# A helical minibinder against a bacterial acyl-CoA transferase

Our target is an acyl-CoA transferase from bacteria, or possibly one domain of it.

Target sequence: MSQRENAIGAVFAVLGQLSLVTMVKRNAALPERIADHAMAILRDGEMGEPEVSLSPLTYHWQHQVAIELFVADPDAAARDSRMDGLLTELASLIEADRTLAGVVEYAEIGQPKFDELAPEGTSGIKACLLPVVLHYSSSGPLN

The site is a stretch of β-strands with loops alongside. We approach it with a 65-residue minibinder whose second helix lies across those strands.

Starting binder: SDKEEKEKKEKMIEVLREKIRINEEEKEKAKKKGGKKNAKEEIAKLEMQIRLLEYVIRQIEKELQ

Co-folded model of the target and the binder:
Amino acid sequence: MSQRENAIGAVFAVLGQLSLVTMVKRNAALPERIADHAMAILRDGEMGEPEVSLSPLTYHWQHQVAIELFVADPDAAARDSRMDGLLTELASLIEADRTLAGVVEYAEIGQPKFDELAPEGTSGIKACLLPVVLHYSSSGPLN
Amino acid sequence: SDKEEKEKKEKMIEVLREKIRINEEEKEKAKKKGGKKNAKEEIAKLEMQIRLLEYVIRQIEKELQ
Repeated sequence: MSQRENAIGAVFAVLGQLSLVTMVKRNAALPERIADHAMAILRDGEMGEPEVSLSPLTYHWQHQVAIELFVADPDAAARDSRMDGLLTELASLIEADRTLAGVVEYAEIGQPKFDELAPEGTSGIKACLLPVVLHYSSSGPLN
Repeated sequence: SDKEEKEKKEKMIEVLREKIRINEEEKEKAKKKGGKKNAKEEIAKLEMQIRLLEYVIRQIEKELQ
């Protein structure tokens, strides 16, 4: 399994530990309904341009993945509070072990970007895009 | 009335679909700027916004059935 797939899988496993999330998907569309709680979608994102060193030949990646978080609730204050709880728990999990069980050299949390849509007569939904940079190395671009 | 509520929901769907079209145009413009970090982050946010708009449209459409 490539170092890329190991790194993405480590983030996916962290998302699976979120107690407030009922569904974690990878590169997926939103389902027919977001259930009573919250949902996370991991986007593979971009590996970017590696930094390459020699002796031995090593590719150093700063691979940016994106975590999308969604909270559906008719109450705006509840959406805000639950989103804050998700981000707080996610930060605690990553800060407790930035190596993600030794799979990456370190994970770097980026700046969250929020959006919200609550047209009159609908249940509102709050979303967050959280970039995470995974620092890992490989012996080649595909391994 | 039921007819007035249906018309309001249908107009809301039209507004949301127009927002999707605008976001798709902005996304294509950002792709043409190339691989700059700010452009990639803008594309990712626009894609999330489109998915959010599509989700809300589906919820409104279910209420019209």

Every structure and binding effect here comes from computation, with nothing measured. Each mutant is built on, and compared with, the best design so far, which we call the template. Mutations always refer to the binder.

## Helix 2 across the strands

We begin with M12G/E41N/L52H/Q59D, and the predicted interaction loses a great deal of strength. In the template, binder Leu52 nestles among target Phe70, Asp115, Leu117 and Ile125, while binder Gln59 hydrogen-bonds to the backbone of target Glu32. The mutant cannot be placed reliably. A polar histidine in that greasy patch is a plausible cause, though any of the mutations could contribute.

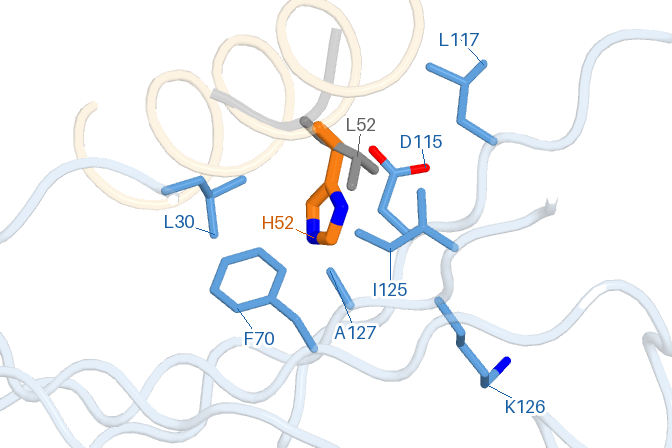
L52H, laid onto the template's pose near target Phe70, Leu117 and Ile125, with the old side chain gray, the new one orange and target residues blue. Only one of the repeated predictions is pictured each time, with dashes for its possible hydrogen bonds; the discussion ignores those that don't recur across predictions.

M12H yields a binder predicted to grip about as firmly as the template, which we keep. Met12, on binder helix 1, rests against target Pro119, whereas histidine only grazes it. That contact seems dispensable.

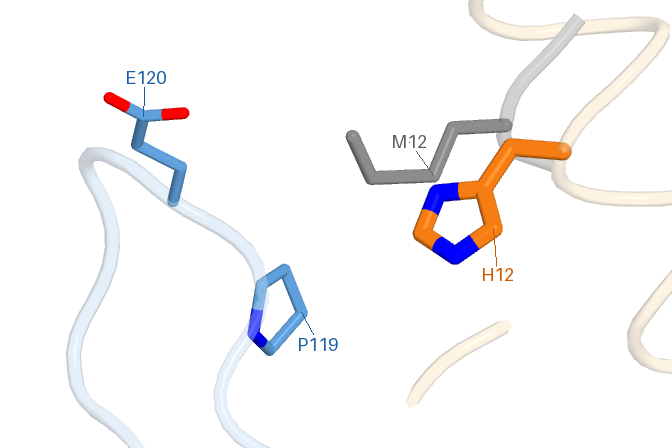
M12H beside target Pro119 and Glu120.

In the model, Q49H/R51E/L52V/Y55R appears to leave the binder far worse at binding, with no dependable pose. Binder Tyr55 normally lies against target Leu30, Arg33, Ile34 and Ile125 and hydrogen-bonds to the Ile34 backbone. Binder Arg51 forms a salt bridge with target Glu68. Replacing the ring, reversing that charge and shortening Leu52 could each do harm.

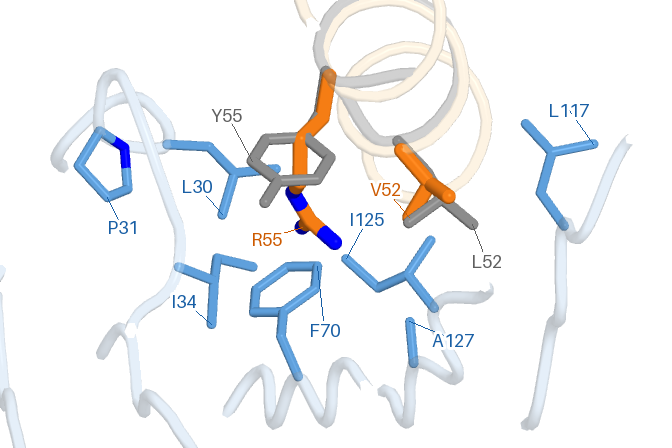
L52V and Y55R, laid onto the template's pose near target Leu30, Ile34, Phe70 and Ile125.

Engineered into the template, E41A/R51H greatly loosens predicted binding, and again the pose is uncertain. Binder Glu41 only brushes target Gln64, so suspicion falls on position 51. Histidine is shorter than arginine and mostly neutral, a poor substitute in the bridge to target Glu68.

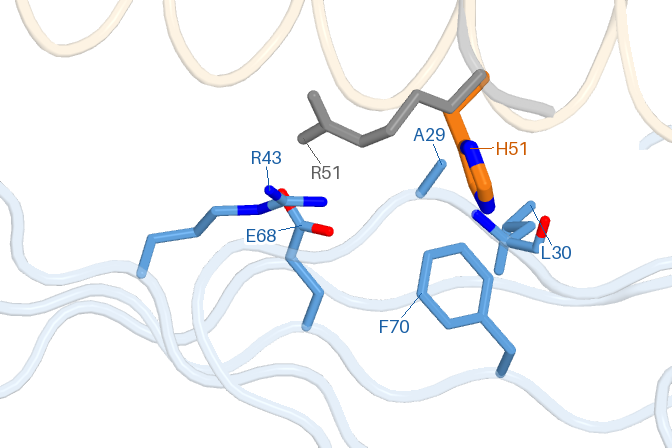
R51H, laid onto the template's pose near target Arg43, Glu68 and Phe70.

## The ends of helix 2

After K40Q/E63L, predicted binding tentatively improves, and this becomes our template. Binder Gln40 leans on target Glu46 as the lysine did. At the other end, binder Leu63 settles against target Gly121, which glutamate scarcely reached. A nonpolar side chain may suit that exposed loop backbone, but we cannot divide the credit between the mutations.

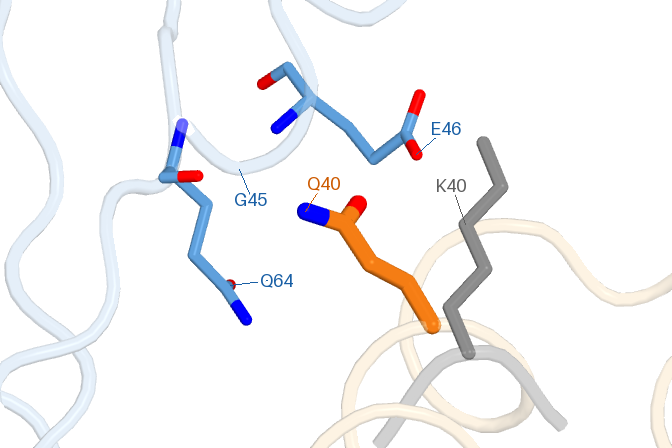
K40Q near target Gly45, Glu46 and Gln64.

## The central hydrophobic patch

With L52F/L53V/Q59M/I60M, the modelled interaction weakens. Binder Phe52 reaches target Glu116 and Ala127 but leaves Phe70, and binder Val53 largely withdraws from target Leu117. Binder Met59 trades the hydrogen bond to target Glu32 for contact with Thr122, while Met60 stays on target Pro119. The new contacts apparently do not repay the lost ones.

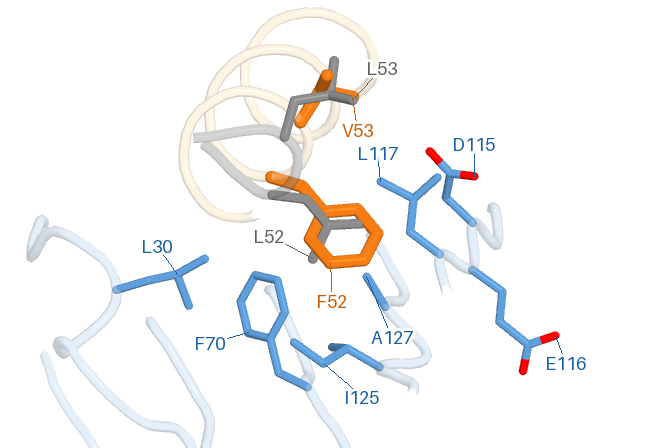
L52F and L53V near target Phe70, Asp115, Leu117 and Ile125.

R51Y/L63A gives a much less firm predicted grip. Binder Tyr51 finds target Leu30 and Phe70 but gives up the salt bridge to Glu68, and Ala63 no longer reaches target Gly121. Binder Tyr55 also loses its backbone hydrogen bond. This suggests that a ring at position 51 cannot replace the charge, though the shortened residue 63 may share the blame.

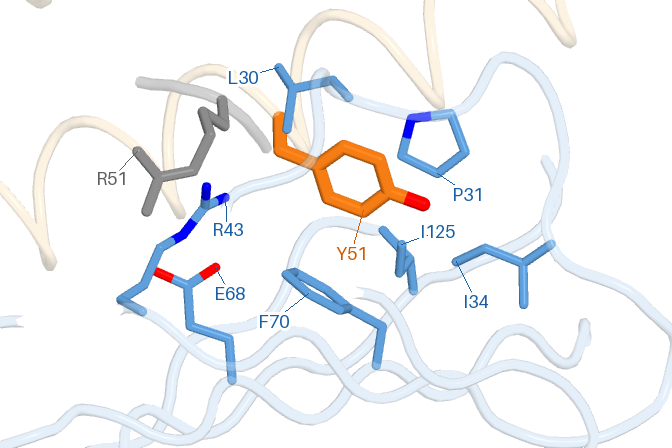
R51Y among target Leu30, Arg43, Glu68 and Phe70.

L52F/V56A appears to make the modelled binder far worse. This time binder Phe52 retains target Phe70, but Ala56 loses the valine's contact with target Pro119. Binder Met48 also slips off target Phe70, and Leu53 off Leu117. Perhaps the larger ring unsettles its neighbors while alanine leaves a gap.

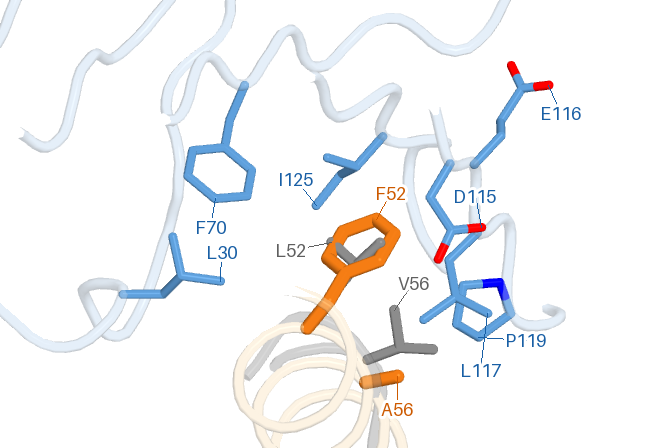
L52F and V56A near target Phe70, Leu117, Pro119 and Ile125.

## The start of helix 2 and the adjoining loop

E41T tightens predicted binding, and we carry it forward. Here the cause is a single mutation. Binder Glu41 merely rests against target Gln64, whereas threonine hydrogen-bonds to it. A short hydroxyl side chain probably meets that amide more neatly than a long, flexible acid.

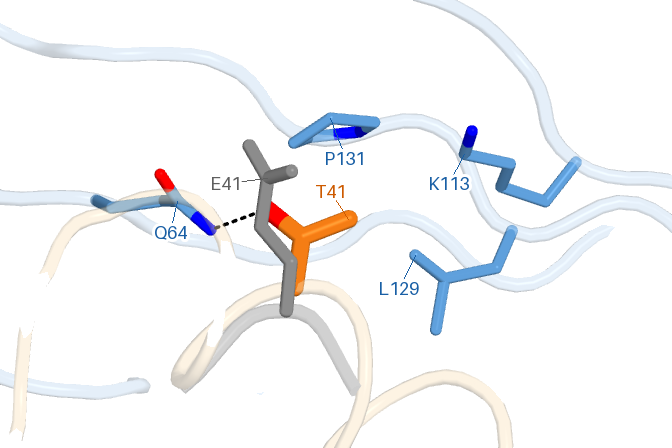
E41T near target Gln64, Lys113, Leu129 and Pro131.

Predicted binding after G35D/E42R looks unchanged, so the template stays. Neither binder position, one in the loop and one on helix 2, holds a steady contact with the target before or after.

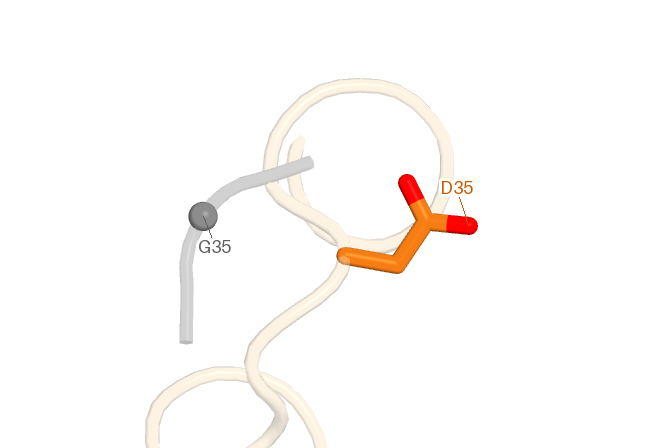
G35D, with the old binder laid onto the new pose and no target residue close enough to draw.

## Along the target's flanking loops

M12L/R51F/Y55F/Q59Y costs the computed interaction much of its strength and leaves no trustworthy pose. Phenylalanine at 51 cannot form a salt bridge to target Glu68, and at 55 it lacks the hydroxyl to offer the target's Ile34 backbone. The amide of binder Gln59 goes too. Losing these polar anchors together may be the trouble.

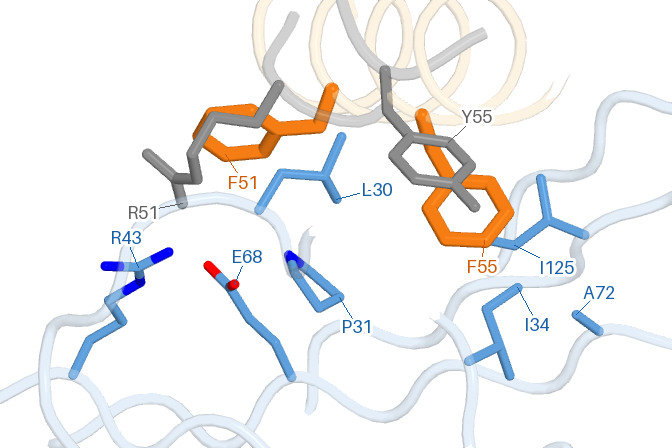
Y55F and R51F near target Leu30, Ile34, Arg43 and Glu68.

A44R/L63M yields a binder expected to hold less firmly. Binder Arg44 keeps the alanine's contact with target Leu129, touches Gly45 and adds a salt bridge to Glu46. Binder Met63 moves from target Gly121 to Thr122. The contacts do not clearly explain the decline, but an extra salt bridge is no guarantee of a gain.

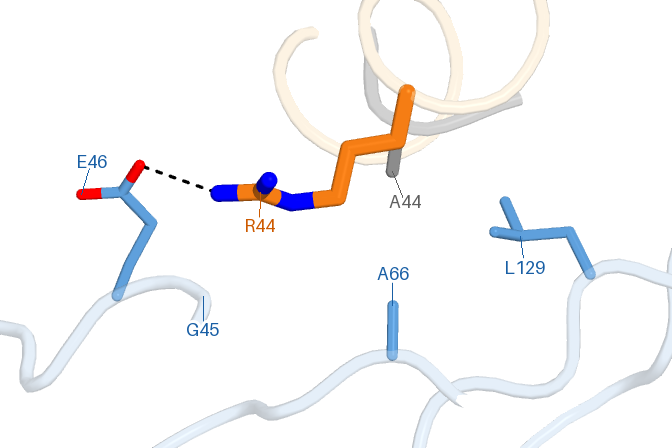
A44R near target Gly45, Glu46, Ala66 and Leu129.

## Along the target strand from Lys113 to Leu117

In the model, G35N/K37L/Q49K/L53R appears to bind better, and it becomes the template. Binder Lys49 replaces a hydrogen bond to target Asp115 with a salt bridge. Binder Arg53 bridges to the same aspartate while keeping contact with target Leu117, as its long aliphatic stem allows. Binder Leu37 fits more closely against target Gln64 than lysine did, and Asn35 stays clear of the target. Charge pairing is an attractive explanation, although no mutant isolates it.

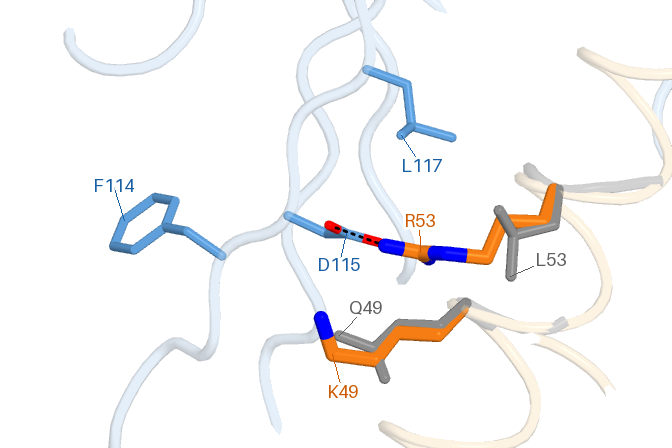
Q49K and L53R beside target Phe114, Asp115 and Leu117.

Introducing L52F/L63Y loosens predicted binding. Binder Phe52 again exchanges target Phe70 for Glu116 and Ala127, and Tyr63 only skims target Gly121. Binder Tyr55 loses its contact with target Arg33 and its hydrogen bond to Ile34. Every mutant carrying Phe52 has fared worse, always with other mutations present, which suggests that leucine fits this patch better.

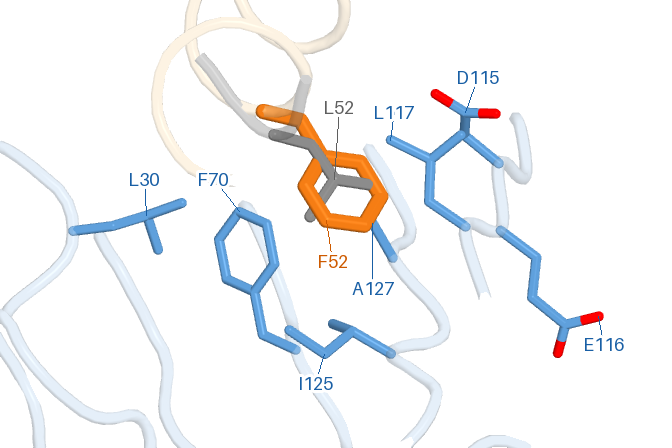
L52F near target Phe70, Glu116, Leu117, Ile125 and Ala127.

After M12Q/K45E, predicted binding seems unchanged, and we keep the template. Binder Glu45 lies against target Lys113, as the lysine did, without forming a salt bridge. Binder Gln12, like the methionine in this template, only grazes target Pro119 and Glu120. A new bridge from binder Lys8 to target Glu120 brings no evident net gain.

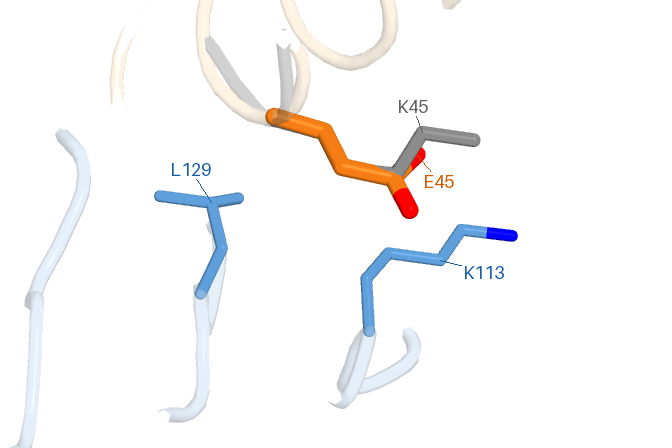
K45E near target Lys113 and Leu129.

K45E alone preserves the computed strength of the interaction, so it is not adopted. We might expect an acid to suit target Lys113, but the residues simply touch, while binder Thr41 and Lys49 lose some packing. Perhaps solvent exposure blunts the effect of charge here.

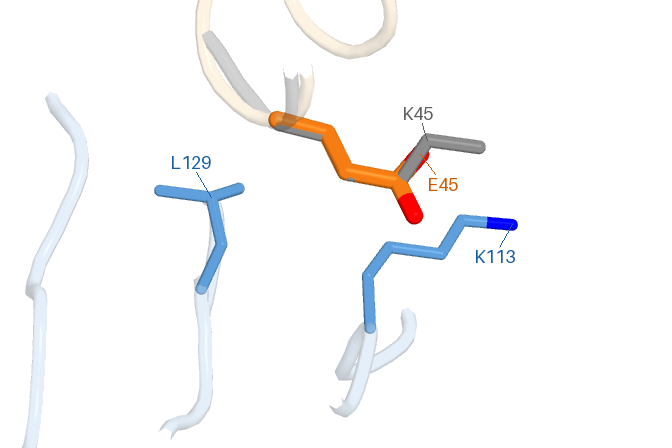
K45E on its own, beside target Lys113 and Leu129.

K6R/V15T/K45E/K62E yields about the same predicted grip, and the template stands. Binder positions 6 and 15 make no steady target contact, and Glu45 still touches target Lys113. Binder Glu62 forfeits the lysine's salt bridge and backbone hydrogen bond to target Glu32, and sets like charges together. The contacts do not explain why this is tolerated.

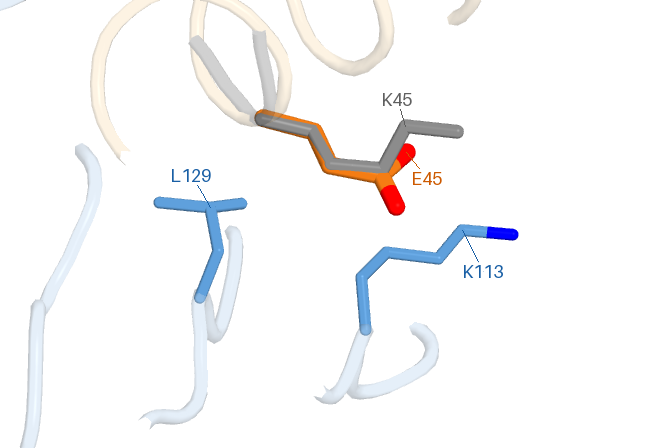
K45E in the combined mutant, near target Lys113 and Leu129.

## The whole interface

Our best design carries G35N/K37L/K40Q/E41T/Q49K/L53R/E63L. It is predicted to bind far better than the starting design, with a confidently modelled interface.

Final binder: SDKEEKEKKEKMIEVLREKIRINEEEKEKAKKKGNKLNAQTEIAKLEMKIRLREYVIRQIEKLLQ

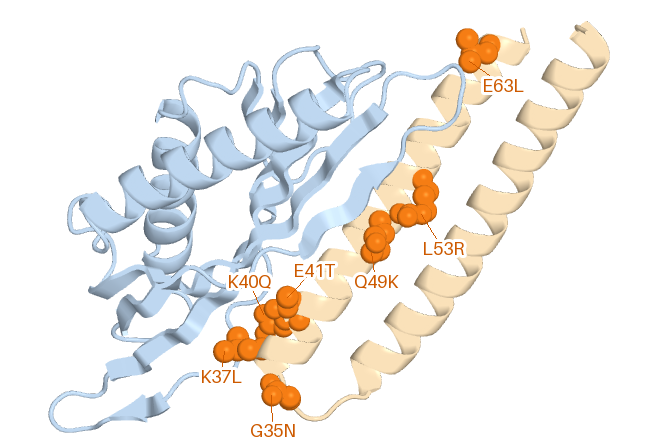
The final complex, with the target pale blue, the binder pale orange and side chains that differ from the start as orange spheres.

So what does this target want? The predictions favor a helix with a closely fitted nonpolar center. Binder Met48, never mutated here, covers target Phe70 and Ala127 through Leu129. Leu52 sits among target Phe70, Leu117 and Ile125, and Val56 meets target Leu117 and Pro119. Beside them, binder Tyr55 supplies a ring and a hydrogen bond to the loop around target Ile34, and Gln59 bonds to the target's Glu32 backbone.

Around that center, the predictions favor arginine at binder position 51 for target Glu68, and long, positive side chains at 49 and 53 for target Asp115. Toward the ends, they favor threonine at 41 and leucine at 37 against target Gln64, glutamine at 40 by target Glu46, and leucine at 63 against target Gly121. Only Thr41 has its gain shown in isolation. Binder positions 12, 35, 42, 45 and 62 appear tolerant of the changes tried.

The predictions argue against removing the positive charge at 51, exchanging Leu52 for something polar, smaller or aromatic, replacing Tyr55, Gln59 or Leu63, and shrinking Val56. Those warnings all come from combined mutants, so they are firmest where the pattern recurs most, as at positions 51 and 52.